# Side-chain replacements in an antibody Fv designed against ribosomal protein bL25

Target, cyanobacterial large ribosomal subunit protein bL25: MALTVETKKRPEGSKPKALRRAGFIPANLYGHNGRESISLVVDAKVVERLLKAAAVKKTEIELNIPELEWTGKTILQEVQIHPAKGTPYHISFLATAKG

Starting Fv: VH: EVQLVQSGAEVKKPGESLKISCKGSGYSFTYNIIGWVRQMPGKGLEWMGIIILGFLTARYSPSFQGQVTISADKSITTAYLQWSSLKASDTAMYYCARSDVYTDSDIEYWGQGTLVTVSS VL: DIVMTQTPLSSPVTLGQPASISCRSSQSLVDEDGDNDLSWLQQRPGQPPRLLIYKASTRASGVPDRFSGSGAGTDFTLKISRVEAEDVGVYYCMQRLSYNRTFGGGTKVEIK

The site comprised a nonpolar patch around target P11, F24 and V41, covered by the heavy chain (HC), and a helix bearing K17 and R21, faced by acidic residues of the light chain (LC). Binder residues carry a chain prefix, unprefixed residues belong to the target, and numbering is sequential along each chain. All structures and effects were computational predictions, untested by experiment. Each candidate was compared with the parent sequence, the best design at that point.

## CDR-H2 and the nonpolar patch

The predicted binding change for HC F55Y/LC D33Q was a decrease. The tyrosine retained packing against K8, P11, F24 and V41 and added a hydrogen bond to the K9 backbone. The neutral glutamine gave up a salt bridge to K17, and HC D104 switched from R21 to K15. Lost charge pairing may have outweighed the new bond, although the replacements were not separated.

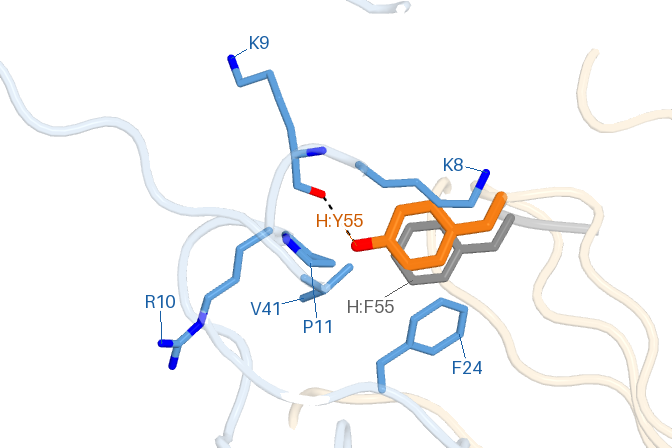
HC F55Y near K8, K9, P11, F24 and V41, with the old side chain gray, the new one orange and target residues blue. In every panel, a dashed line is a polar contact in that particular model; the text goes by what most predictions agree on, which may be fewer bonds.

The HC Y31L/F55L candidate was predicted to engage the target less strongly than the parent sequence did. HC L31 still met P11, but HC L55 did not, and HC Y102 also lost that contact. Aromatic rings stack well on proline, so thinner coverage of P11 plausibly cost more than a new backbone hydrogen bond to K8 returned.

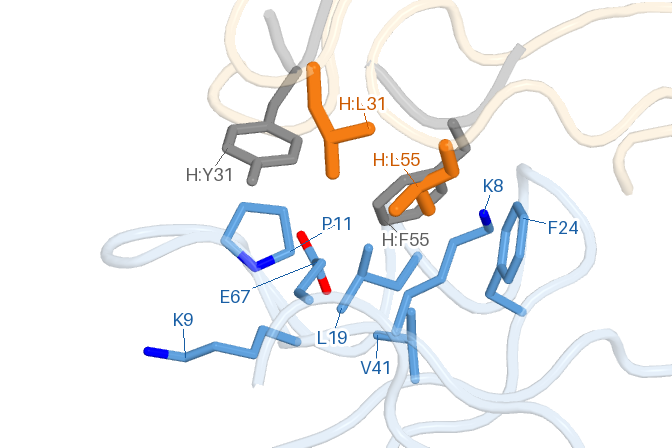
HC Y31L/F55L beside K8, P11, F24 and V41.

HC F55H/LC E32D amounted to a computed setback. The more polar histidine left P11 and V41 and met D43. The shorter aspartate stayed with H82 but lost K17 and the R20 salt bridge, while bonds from HC D104 and LC Y99 to R21 also disappeared. Either replacement could have been responsible.

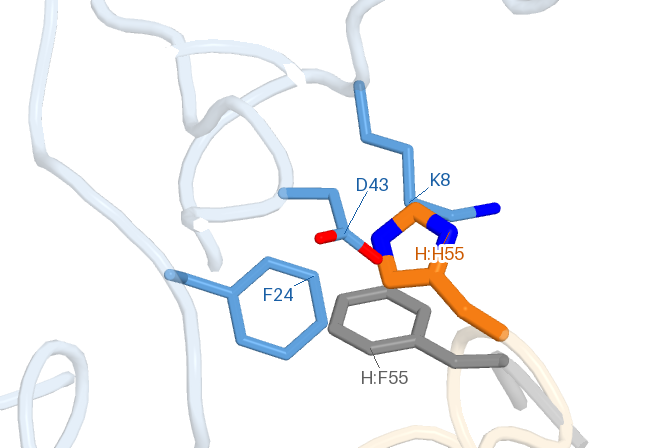
HC F55H near K8, F24 and D43, with the old binder superposed on the new pose.

## The light-chain loops and the basic helix

For LC S28E, modelled binding showed essentially no change. The serine had no stable contact, and the glutamate only grazed K85, to which LC V30 gained a backbone hydrogen bond. A charge this peripheral probably remained largely solvated. The replacement was not retained.

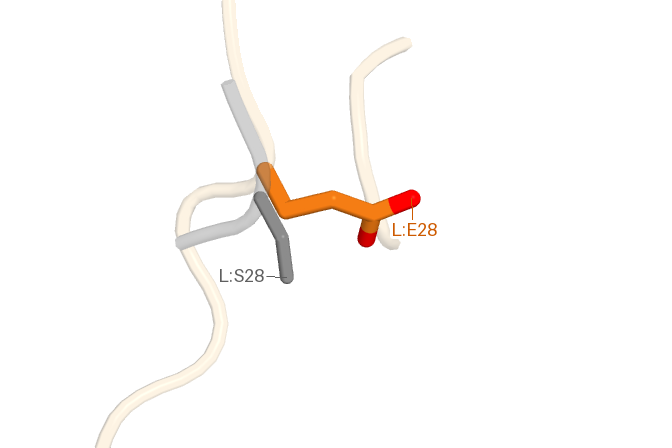
LC S28E, with no target residue near enough to be drawn.

The LC R96G candidate was expected to bind about as strongly as the parent sequence and was not adopted. Glycine removed a positive charge beside R21, but also a backbone hydrogen bond and most of the packing there. HC D104 moved its salt bridge from R21 to K15, and new backbone hydrogen bonds formed elsewhere. These gains and losses may have cancelled.

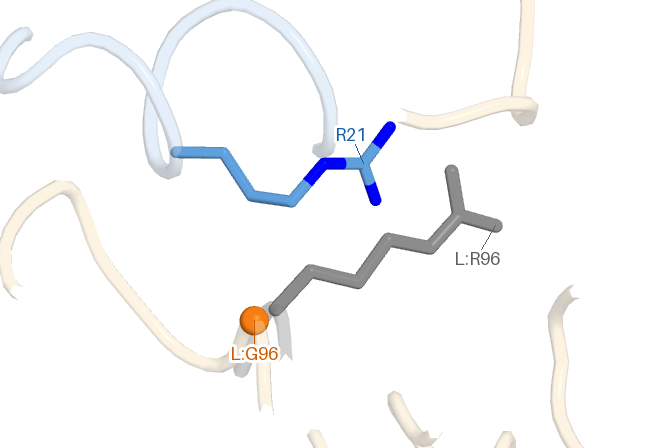
LC R96G next to R21.

LC D31E was a predicted improvement and entered the parent sequence. The aspartate had paired with K17; glutamate, one methylene longer, still lay against K17 but formed a salt bridge with K85. Because LC D33 and LC D35 already served K17, reaching another cation may have used the charge better, even though LC D37 lost its bridge to R21.

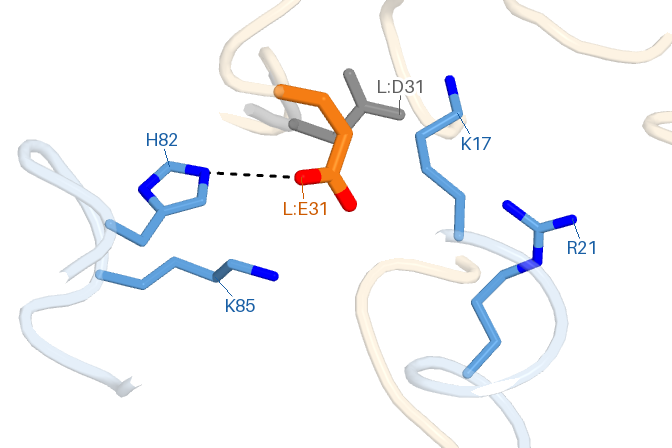
LC D31E among K17, R21, H82 and K85.

With HC Y31N/I52L and LC E31P, computed binding decreased. HC N31 preserved contact with P11, and HC L52 with A22 and F24. Proline stayed against K17 but could not pair with K85. Removal of the carboxylate was a plausible cause, although LC D37 gained bridges to K17 and R21 and the HC replacements could also have contributed.

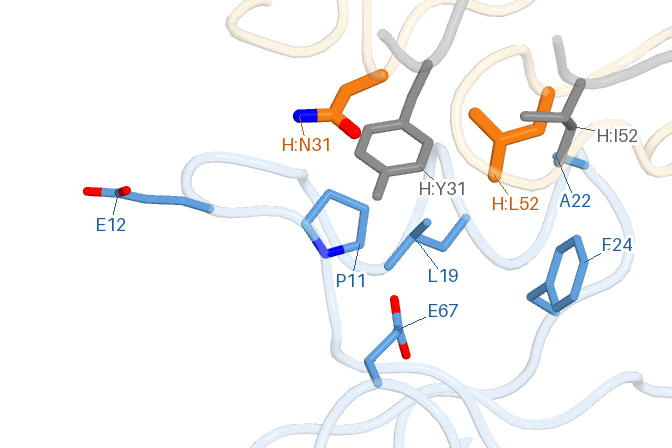
HC Y31N/I52L near P11, A22 and F24.

## CDR-H3 and the P11–L19 segment

The HC F55W/S99W/V101I candidate was predicted to engage the target more strongly than the parent sequence, and all three replacements were carried forward. HC W55 covered the same residues as phenylalanine. HC I101, like valine, lay against P11, S14, A18 and L19 and shared a backbone hydrogen bond with K15. HC position 99 had no stable target contact before or after, while LC D37 regained R21. Larger side chains may have fitted more snugly, but the contacts did not single out a cause.

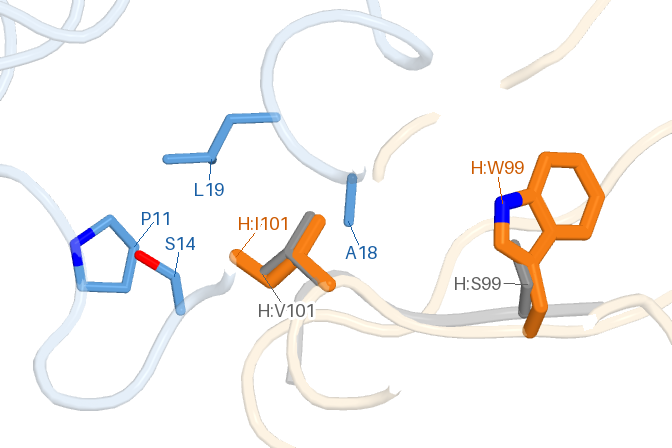
HC S99W/V101I with P11, S14, A18 and L19.

The double reversion HC I101V/LC E31D was a modelled setback. Valine lost P11, and aspartate returned from K85 to pair with K17. Added packing by LC E32 against K17 and R20 evidently did not compensate. The result agreed with the earlier preference for glutamate at LC position 31.

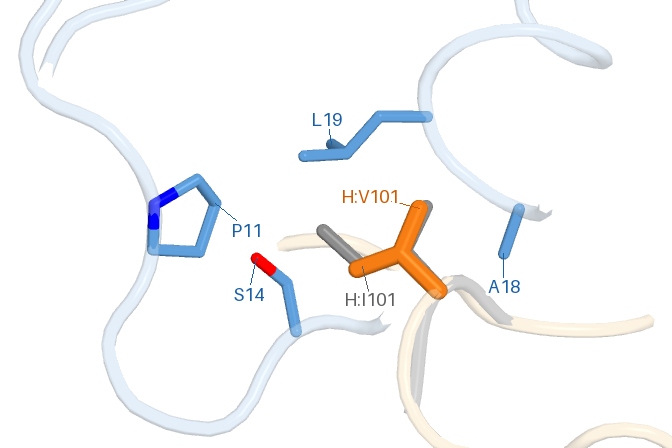
HC I101V facing P11, S14, A18 and L19.

## The surfaces around F24 and H82

The predicted binding change for HC T57V/LC E32L was an increase, and both replacements joined the parent sequence. Valine kept threonine's contact with F24 while exchanging a hydroxyl for a methyl group. Leucine surrendered the R20 salt bridge and a backbone hydrogen bond to H82, settling instead against the rings of H82 and Y89. Meanwhile, LC E31 switched from K85 to R21. Both new side chains plausibly suited their aromatic neighbours, but their contributions were not resolved.

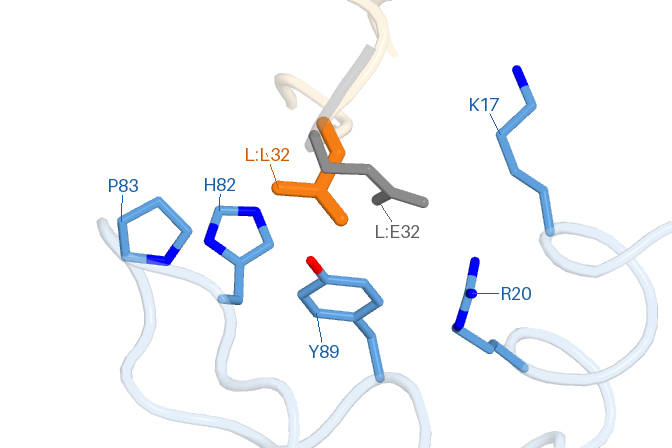
LC E32L with K17, R20, H82, P83 and Y89.

The HC W55F candidate was computed to bind about as strongly as the parent sequence, which kept tryptophan. Both rings covered K8, P11, F24 and V41, suggesting that phenylalanine was already large enough for this patch.

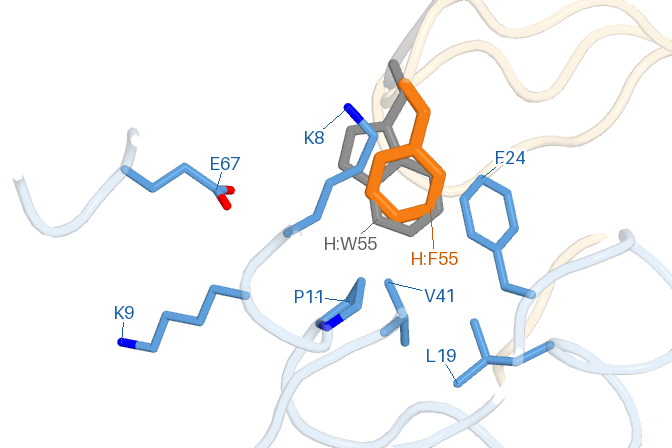
HC W55F beside K8, P11, F24 and V41.

HC I52G represented a predicted setback. Isoleucine had rested on F24, whereas glycine made no lasting contact. HC W55 shifted from V41 to L19, HC R59 lost a hydrogen bond to the A22 backbone, and LC E31 lost its bridge to R21. The isoleucine therefore probably supplied packing and helped position its neighbours.

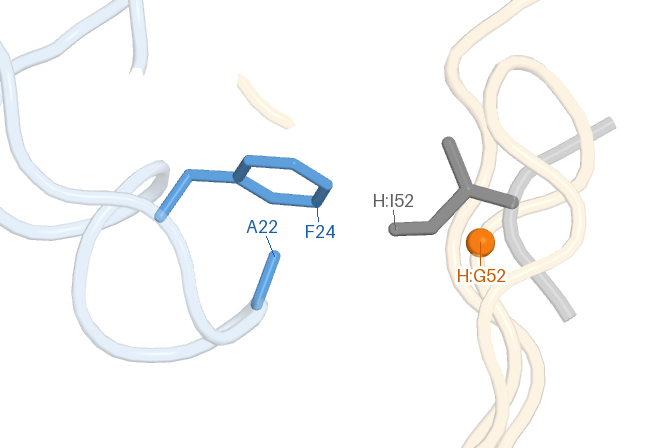
HC I52G near A22 and F24.

## The heavy-chain contacts and the partners of R21

For HC W55V/LC D37R, predicted binding fell sharply. No reliable arrangement of the complex was obtained, so new contacts could not be assigned. The candidate removed the ring covering the nonpolar patch and put a cation where aspartate had paired with R21. Lost packing, repulsion or both were plausible causes.

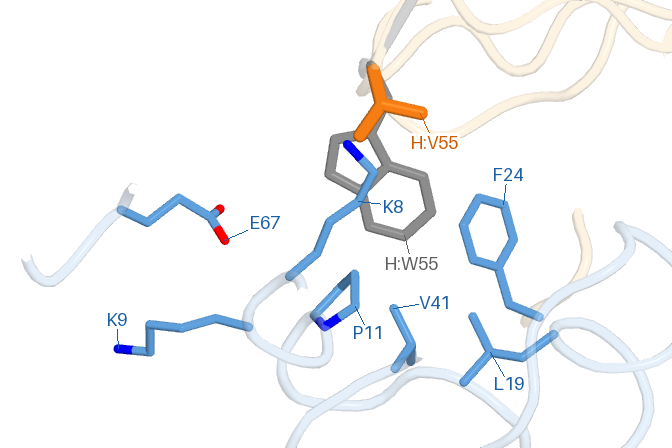
HC W55V superposed on the parent's pose, with K8, P11, F24 and V41.

The HC I101K/LC R96D candidate was modelled as engaging the target far less strongly than the parent sequence. Lysine only brushed K15 and A18, forfeiting isoleucine's packing and backbone hydrogen bond. LC D96 gained a salt bridge to R21, but HC D104 and LC E31 lost theirs, and HC V57 left F24. Placing a cation in a largely nonpolar contact beside basic residues seemed the likelier liability, though it was not examined alone.

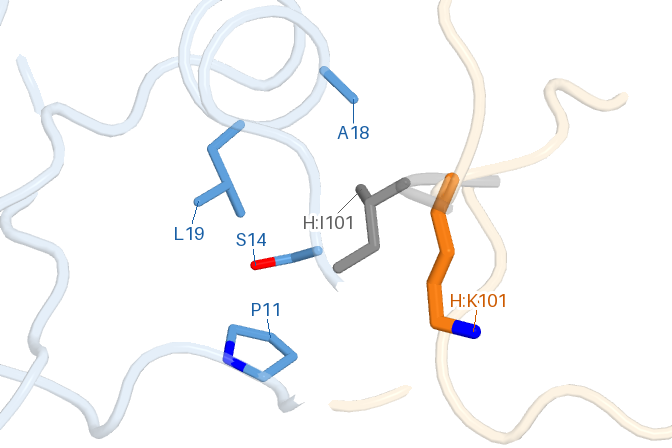
HC I101K with P11, S14, A18 and L19.

HC I101V alone was a neutral change in the prediction, and isoleucine was kept. Valine preserved S14, A18, L19 and the K15 backbone bond; it lost P11, which HC Y102 picked up. This pointed to LC E31D as the probable cost in the earlier double reversion.

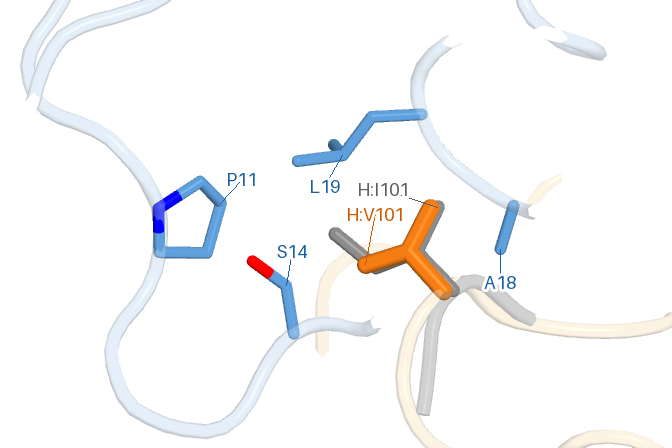
HC I101V beside P11, S14, A18 and L19.

## The whole interface

The best design carried HC F55W/T57V/S99W/V101I and LC D31E/E32L. Its interface was modelled with confidence, and its predicted binding was far better than that of the starting Fv.

Final Fv: VH: EVQLVQSGAEVKKPGESLKISCKGSGYSFTYNIIGWVRQMPGKGLEWMGIIILGWLVARYSPSFQGQVTISADKSITTAYLQWSSLKASDTAMYYCARWDIYTDSDIEYWGQGTLVTVSS VL: DIVMTQTPLSSPVTLGQPASISCRSSQSLVELDGDNDLSWLQQRPGQPPRLLIYKASTRASGVPDRFSGSGAGTDFTLKISRVEAEDVGVYYCMQRLSYNRTFGGGTKVEIK

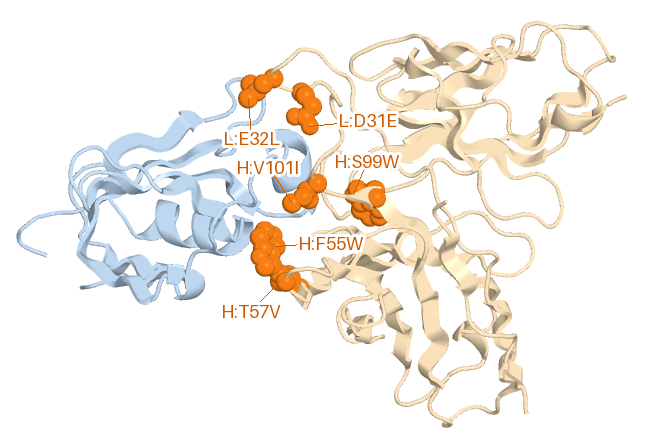
The final complex, with the target pale blue, the binder pale orange and side chains differing from the start as orange spheres.

On the nonpolar patch, the predictions favored tryptophan or phenylalanine at HC 55, supported by isoleucine at HC 52. At HC 101 they favored isoleucine or valine, against A18 and L19 with the backbone bonded to K15. Valine at HC 57 and leucine at LC 32 were favored as a pair, facing F24 and H82/Y89 respectively. The contribution of HC W99 remained unresolved.

Around K17 and R21, the favored designs presented carboxylates at HC 104 and LC 31, 33, 35 and 37, with glutamate preferred to aspartate at LC 31. Adding an acid at LC 28 or removing the arginine at LC 96 brought no predicted gain. The predictions argued against glycine at HC 52 and, on the evidence of combined replacements only, against smaller or more polar residues at HC 55, loss of charge at LC 31 or 33, and cations at HC 101 or LC 37.